# A Nanobody on a Phosphatase Surface: Reading an Interface One Mutation at a Time

## The starting design and how it sits

The target is the probable dual specificity protein phosphatase DDB_G0283417 from Dictyostelium, an enzyme class that removes phosphate from tyrosine as well as serine or threonine. The binder is a nanobody, a single antibody domain that makes contact mainly through three loops, CDR1 to CDR3. Both are numbered sequentially along the chains shown.

Target sequence: MVNLEELSLKRNNMKRTETTFTDISGKRYQVANINEENSESNRIELNRTSGFVIDTKPDDLSHKIEIIIPQSILNNNNNNYESINLYIGSQDAAFNKLDLQLKNIKSILNVGIGINNLFTKENSDINDGFIINYCNVEIFDDVNFNIIEKFDKCFEFIDSNIGGVENNGILVHCNAGVSRSATILISYLMKKLKIPLSLSLEILKSSRPQCKPNQGFLKQLEIFEKELLF

Starting nanobody: QVQLQESGGGLVQPGGSLRLSCAASGSTISSSSVGWYRQAPGKQREPVAISLSDGELYYAEPVKGRFTISRDNAQNKVYLQMNSLKPEDTAVYYCWLFSPSLRLMSWGQGTQVTVSS

Computed backbone of the complex, before any changes:
């Protein structure tokens, strides 16, 4: 007969090995290891997601939107081209310090709900001095949410923080990097480039194919398209 | 490395016509979206005509019925036929291309169109 103290010690000595994957909506699934009994890490959705234990790569890399604009369009008598250093991703991309550094991302527009900003000035000591300039605009992924109302604040932040001498990058993210952040970037490209919605969506999907604004956001993007006077 | 080379600009009298040409290299126009913008002195750039990769066409309201965008896929060229030109059409005209396969939007250097008597 195994005593209760011995069972407790065996359970405590077992390292929980997490198999983590992120679906297209950005929802994270965790697979409990063997002998998990009352873990609140929660075994939800594993069977839902193909019914297998799948160790998939987290969606923790941002995707660059490849746009090169001649300086003559931005300024008089320009013969140079400027790359727009603009990225989209999930909350996991916003947490990936190495990826942010590699891409020279200095600013993050956080349009998700309940997502902490990790690389603040207050946390710089534990992040080896790595500091990101944040703007938080809370957007619910809800077909009835008025996202057009948020566009101007988001556009001002993007325009104020992108480029410059150091070619500073900006990441726009939400929870999953599929609907909210996609909608902000689609509308930004429509306004910045003065292109139709269908082309802006094609540009964004070429960089991050899982982008899919919710149906209410698509209707609002159609309204915005008409406001831009094509 | 997508390169766009515009030609066909110049000075023309009101009521006249011009045909702008844009030769593309580094990407095929048949699988791309293409278009024309213009920018007059002291004004923001504005779209003129857009031909999406699926064949859908867009024209700005001031040029509708007067301008026509077209493609020659065999020569990899985009055209803008401009008829019934007006002084307000005076601008630098830019060709652009978006290649989904290269994930890249590129722009030409522009060609000057001047409509004046």

Everything said here about structure and binding is a computational inference, not an observation.

In the model, the nanobody covers a mixed surface on the target: a strand from Glu66 to Pro70, helical residues from Ser198 to Ser207, and the loop residues Lys194 to Pro196. CDR3 does much of the work. Its Trp96 and Phe98 lie against the target's Leu199, and Phe98 also meets Glu202 and Ile203. Arg103 hydrogen-bonds to the backbone of Ser206, while Met105 pairs backbone to backbone with Ile68. From CDR2, Ile50 and Tyr58 rest on Pro196. Framework residues Tyr37, Gln44, Arg45 and Pro47 gather around Lys194.

Each round below changes the best design so far and is compared with it.

## CDR3 beside Ser206 and the Glu66–Ile68 strand

Round 1 makes L52Y + R103Q, one mutation in CDR2 and one in CDR3. The pair comes out far behind in the prediction, so the starting design stays. Before the change, Leu52 makes only slight contact with the target's Ser198 and Leu199, while Arg103 holds the backbone of Ser206 and lies against that residue. Afterwards the model finds no reliable placement for the binder. Tyr is bulkier than Leu, so crowding at position 52 is one possible inference, but the two changes are not separated.

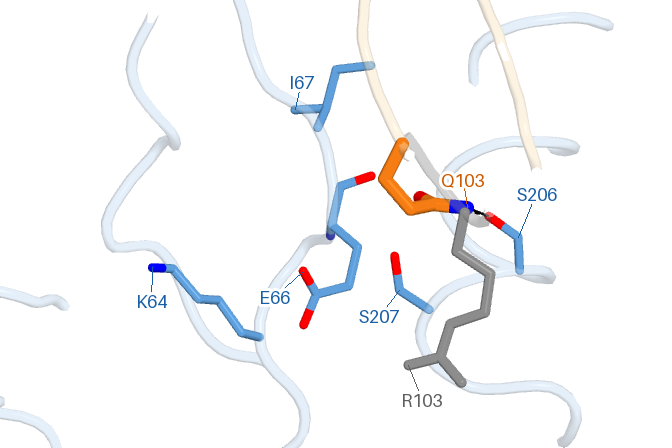
R103Q in close-up, with the old side chain in gray, the new one in orange and target residues, including Glu66 and Ser206, in blue. These views use one predicted model apiece and draw its polar contacts as dashes; the description keeps to bonds found in a majority of the models.

Round 2 makes M105D, alone, near the end of CDR3. It is computed to be very unfavorable, and the starting design is kept. Met105 is joined to the target's Ile68 through backbone atoms on both sides; with Asp there, the predicted binding arrangement is lost. Since the side chain is the only thing altered, the likely trouble is a negative charge placed beside a largely nonpolar strand that also carries Glu66.

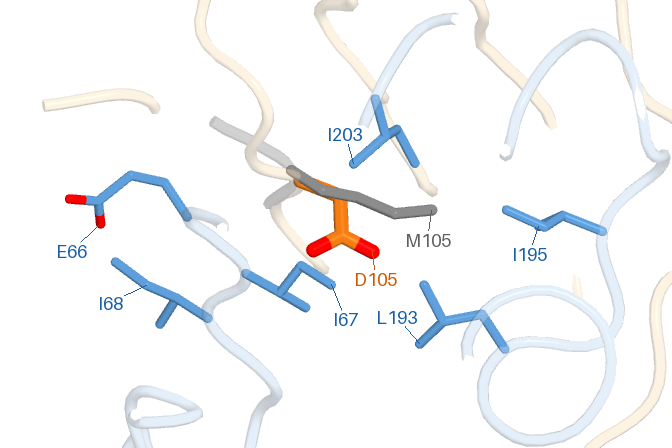
M105D laid onto the earlier design's pose, near the target's Glu66, Ile67, Ile68 and Leu193.

Round 3 returns to position 103 with R103I. This single mutation is predicted to be helpful, and it becomes the best design so far. Arg103's hydrogen bond to the backbone of Ser206 disappears. In its place, Ile103 lies against the target's Ile65, Ser206 and Ser207, and its backbone pairs with that of Glu66. Elsewhere, the binder's Ser33 and Ser53 each gain a hydrogen bond to Glu202, and Phe98 now reaches Ser206. A plausible reason is that an uncharged, nonpolar side chain suits the neighborhood of Ile65 better than Arg does.

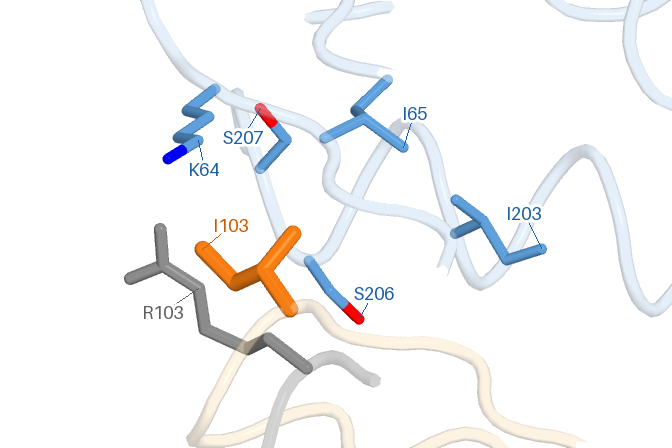
R103I in close-up, with the target's Ile65, Ser206 and Ser207 among the residues drawn.

## Phe98 and its neighbors in CDR3

Round 4 combines F98V + L104N + S106I. The trio is predicted to be severely harmful, and the Ile103 design stays. Phe98 had been touching the target's Glu202, Ile203 and Ser206, and Leu104 had been touching Glu66 and Ile68; Ser106 contributed little. The variant has no dependable pose. Val is smaller than Phe, and Asn is more polar than Leu, so lost nonpolar contact is a fair inference, though no single mutation can be blamed.

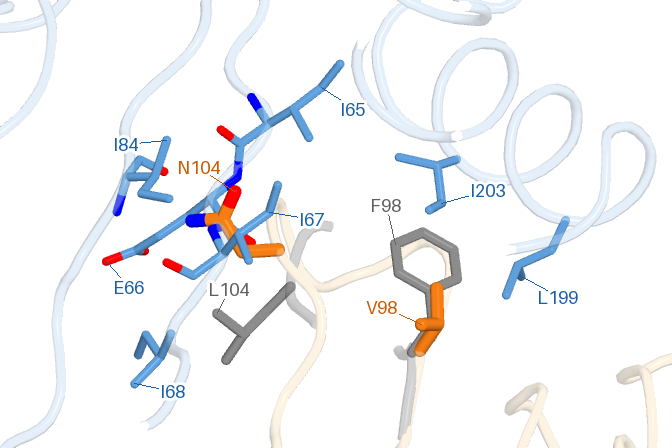
F98V and L104N laid onto the earlier design's pose, beside target residues including Glu66, Ile68, Leu199 and Ile203.

Round 5 tests position 98 by itself with F98S. The result again falls far behind in the prediction, and the best design so far is unchanged. This time the cause is isolated: replacing Phe98, which meets Glu202, Ile203 and Ser206, is enough to leave the model without a trustworthy complex. Ser is small and polar, and probably cannot replace the broad nonpolar surface of an aromatic ring.

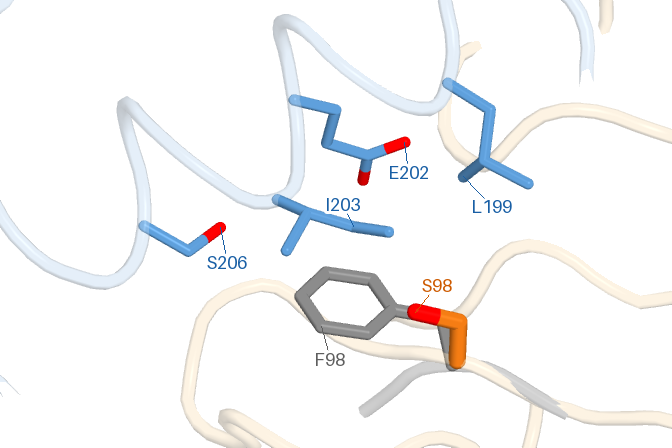
F98S laid onto the earlier design's pose, with the target's Leu199, Glu202, Ile203 and Ser206.

## Position 103 together with CDR1, CDR2 and the rest of CDR3

Round 6 makes S33Q + I103F, in CDR1 and CDR3. Together they are computed to be highly unfavorable, and neither is carried forward. Ser33 had hydrogen-bonded to the target's Glu202, while Ile103 had sat against Ile65, Ser206 and Ser207. No settled pose emerges with the replacements. Both new side chains are larger than the old ones, which suggests limited room, but the pair cannot say where.

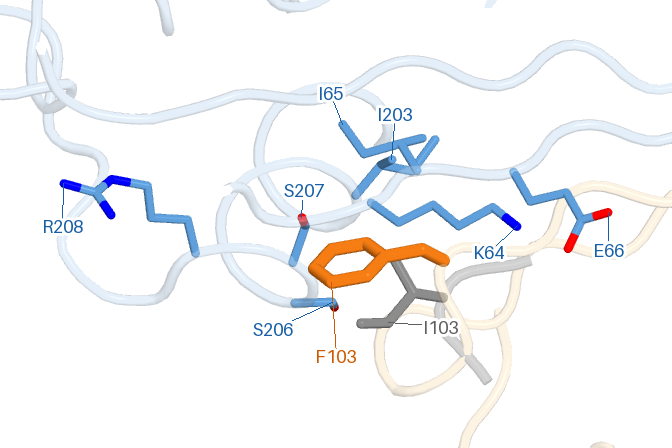
I103F laid onto the earlier design's pose, near the target's Ile65, Glu66, Ser206 and Ser207.

Round 7 makes I50L + L52I + I103S, two mutations in CDR2 and one in CDR3. The set comes out far ahead in the prediction and becomes the best design so far. The binder shifts on the target. Leu50 keeps light contact with Pro196 and adds Ile195 and Leu199, while Ile52 stays on Leu199 as Leu52 did. Ser103 gives up Ile103's contacts with Ile65 and Ser207 and hydrogen-bonds to Ser206. Pro100 now meets Glu202, and Trp107 hydrogen-bonds to the backbone of Ile68, although Leu104 loses its firm hold on Glu66 and Ile68. A small polar residue is a reasonable partner for Ser206, but the gain belongs to the set.

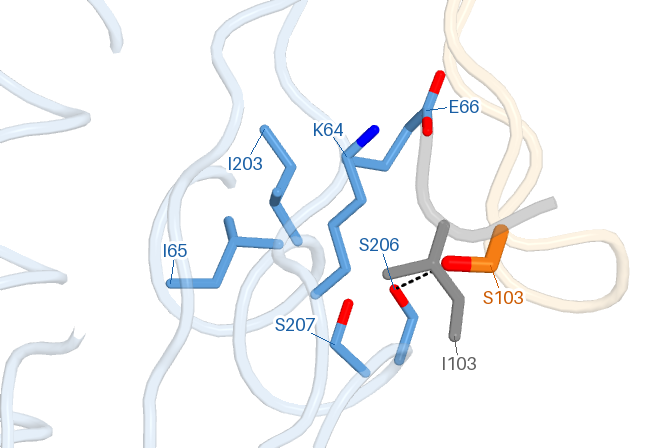
I103S in close-up, with the target's Ile65, Glu66, Ser206 and Ser207 among the residues drawn.

Round 8 makes S103R + L104K + M105G, three neighbors in CDR3. It is predicted to be strongly harmful, so all three are dropped. Arg103 lies against the target's Glu66 and Ser206 but lacks Ser103's hydrogen bond. Lys104, like Leu104, only grazes Glu66. At position 105, Met had leaned on Glu66, Ile67, Ile68 and Leu193 and made a backbone hydrogen bond to Glu66; Gly keeps just faint contact with the strand. Having no side chain, Gly probably forfeits the nonpolar contact, though the three effects remain mixed.

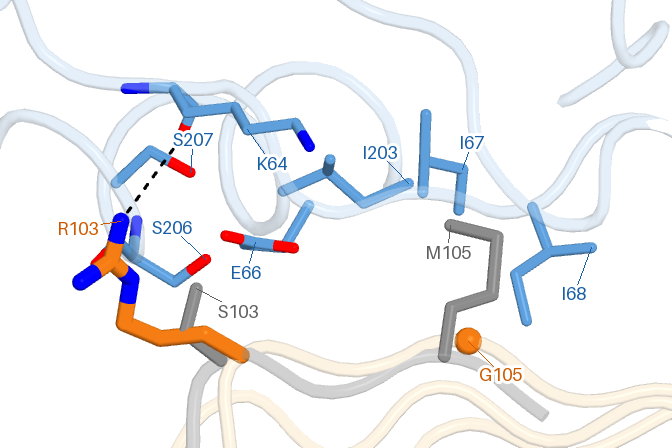
S103R and M105G in close-up, with the target's Glu66, Ile67, Ile68 and Ser206 among the residues drawn.

## The outer turns of CDR1 and CDR2

Round 9 makes S31T + D54S. The pair is predicted to be helpful and is carried forward as the best design so far. Neither original residue has a steady contact with the target, and Thr31 gains none. Ser54 comes just within reach of Glu202, and Tyr58 adds contact with Leu229. Removing Asp54's negative charge near the negative Glu202 may ease repulsion, but the contacts are thin evidence and the two mutations are not separated.

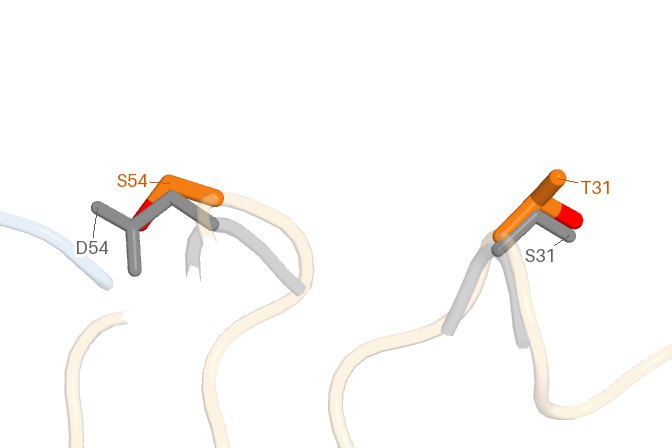
D54S and S31T in close-up, where no target residue is close enough to be drawn.

Round 10 makes S53I + W96V + F98Y, across CDR2 and CDR3. The combination lands far behind in the prediction, and the best design so far holds. Ile53 touches Glu202 but cannot keep Ser53's hydrogen bond to it. Val96 loses Trp96's contact with Leu199. Tyr98 exchanges Phe98's contacts with Glu202 and Ser206 for Ile67 and Leu199, keeping Ile203. The pose shifts, and Ser33 also loses Glu202 while Pro47 gains Pro196 and Leu229. Swapping a polar Ser for nonpolar Ile beside a charged Glu is one likely cost among several.

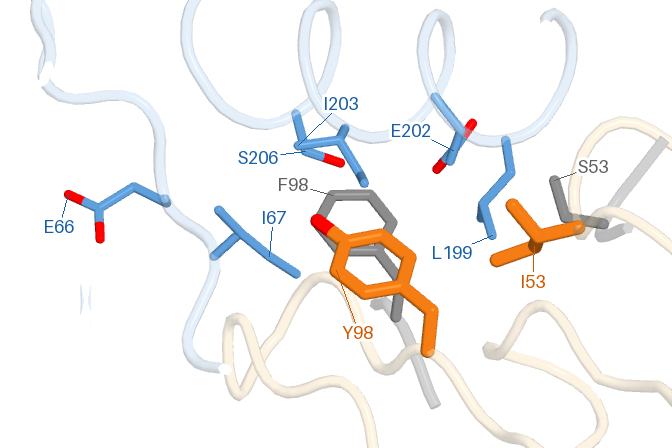
F98Y and S53I in close-up, with the target's Ile67, Leu199, Glu202 and Ile203 among the residues drawn.

## Tyr58 against Pro196 and Leu229

Round 11 makes Y58L, alone in CDR2. It is computed to be unfavorable, by a plain rather than a large margin, and Tyr58 stays. Tyr58 spans the target's Pro196 and Leu229; Leu58 keeps only Pro196. Arg45 also loses its hydrogen bond and contact with Tyr81, and Ser103 loses its hydrogen bond to the backbone of Ser206. New contacts from Pro47 to Phe230 and from Trp107 to Pro70 do not make up the difference. Leu lacks the aromatic ring, which probably explains the reduced coverage.

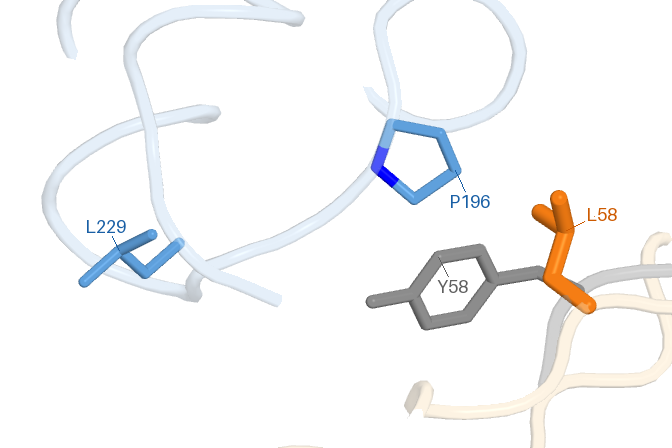
Y58L in close-up, beside the target's Pro196 and Leu229.

Round 12 makes Y58F + S103D. The pair is predicted to be severely harmful, and both are set aside. Phe58 leaves Pro196 and Leu229 for Leu199. Asp103 loses both of Ser103's hydrogen bonds to Ser206 and makes only faint contact with Lys194. As the pose moves, Gln44 loses its hydrogen bond to Lys194, and Arg45 lets go of Tyr81. The negative charge of Asp, introduced where a neutral Ser had served, is a plausible contributor, but Phe58 is not cleared.

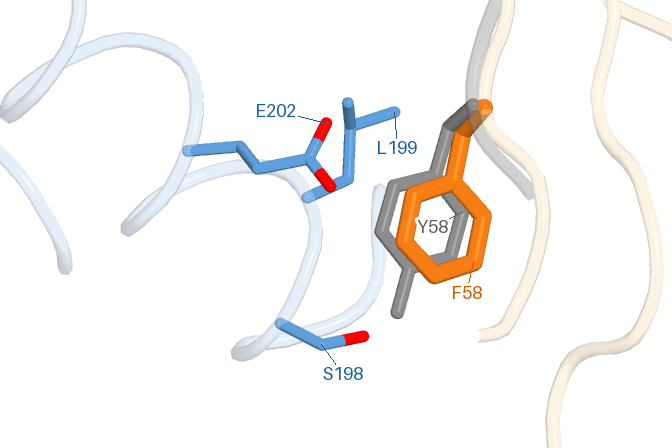
Y58F shown with the old binder laid onto the new pose, near the target's Ser198, Leu199 and Glu202.

## The center of CDR3 and its contact with Glu202

Round 13 makes F98Y + M105G. It trails by a wide margin in the prediction, leaving the best design so far in place. Tyr98 gains a hydrogen bond to Ser206 and contact with Ile67, but gives up Glu202. Gly105 pairs its backbone with that of Glu66, yet loses Met105's contacts with Ile67 and Leu193. The pose shifts, Tyr58 leaves Leu229, and Ser103 keeps only one of its two hydrogen bonds to Ser206. The missing Met side chain offers a simple partial explanation.

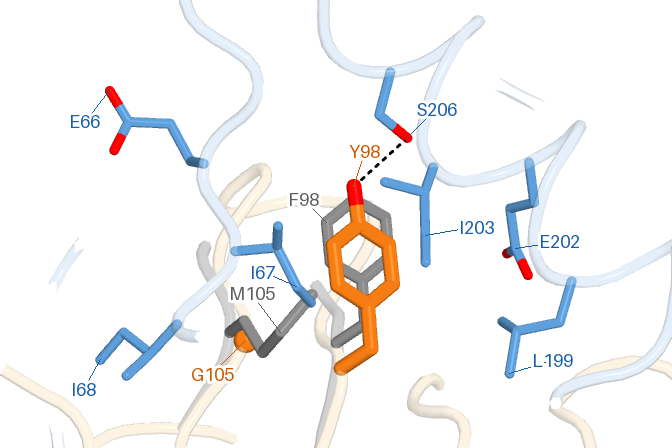
F98Y and M105G in close-up, with the target's Glu66, Ile67, Ile203 and Ser206 among the residues drawn.

Round 14 makes P100H + S103L + M105G. The trio is computed to be very unfavorable and is not kept. On paper it gains: His100 reaches Glu202, Ile203 and Ser206 and hydrogen-bonds to Ser206, while Leu103 pairs backbone to backbone with Glu66. Against that, Ser103's hydrogen bonds vanish, Phe98 loses Glu202 and Ser206, and Gly105 again lacks Met's nonpolar side chain. The listed contacts do not fully explain so large a drop.

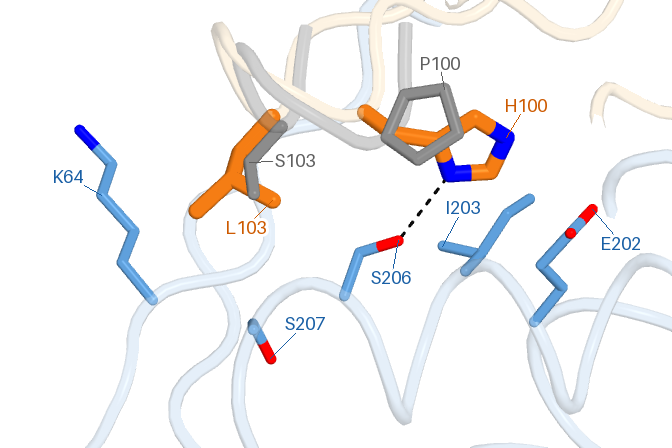
S103L and P100H in close-up, with the target's Glu202, Ile203, Ser206 and Ser207 among the residues drawn.

Round 15 makes S33D + F98R, in CDR1 and CDR3. It comes out far behind in the prediction, and the best design so far remains. Ser33 had hydrogen-bonded to Glu202, and Phe98 had covered Glu202, Ile203 and Ser206; the variant yields no convincing pose. Asp33 would set one negative charge near another, a likely source of repulsion, though Arg98 may matter as much.

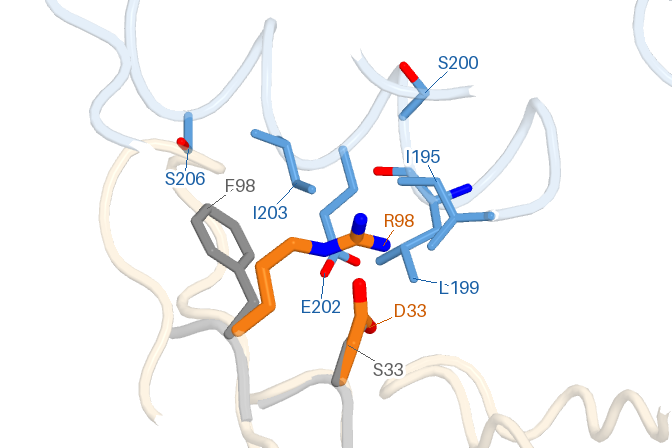
F98R and S33D laid onto the earlier design's pose, near the target's Leu199, Glu202, Ile203 and Ser206.

## What this target wants from a binder

The overall best is the design from round 9, which carries S31T + I50L + L52I + D54S + R103S relative to the start and is predicted to be far better than it.

Final nanobody: QVQLQESGGGLVQPGGSLRLSCAASGSTISTSSVGWYRQAPGKQREPVALSISSGELYYAEPVKGRFTISRDNAQNKVYLQMNSLKPEDTAVYYCWLFSPSLSLMSWGQGTQVTVSS

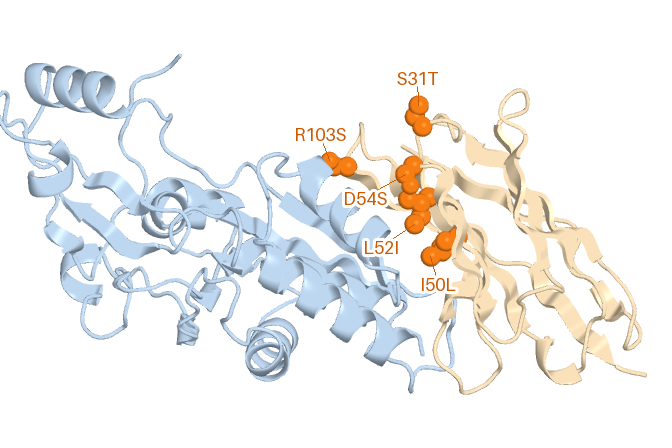
The whole final complex, with the target in pale blue, the binder in pale orange and the side chains that differ from the start as orange spheres.

The predictions favor an aromatic, nonpolar Phe at position 98, against Glu202, Ile203 and Ser206. Ser fails there on its own; Val, Tyr and Arg fail only in combinations. Met105 should stay, facing Ile67 and Leu193: Asp is harmful alone, and Gly appears only in losing sets.

Position 103, beside Ser206, accepts more than one answer. Ile improves on Arg by itself, and Ser is part of a stronger set. Gln, Phe, Asp, Leu and a return to Arg all fall behind, but always with other changes.

In CDR2, Tyr58 is favored for spanning Pro196 and Leu229, while modest aliphatic residues at 50 and 52 suit Pro196 and Leu199. Small polar Ser33 and Ser53 serve Glu202 through hydrogen bonds; larger or negatively charged replacements there look risky, though none is tested alone. Trp96 on Leu199 also seems worth keeping, with the same doubt. The framework contacts of Tyr37, Gln44, Arg45 and Trp107 recur in the model but are never mutated.

What to avoid, then, is added negative charge near Glu66 and Glu202, loss of nonpolar surface at 98 and 105, and trust in new contacts merely because there are more of them.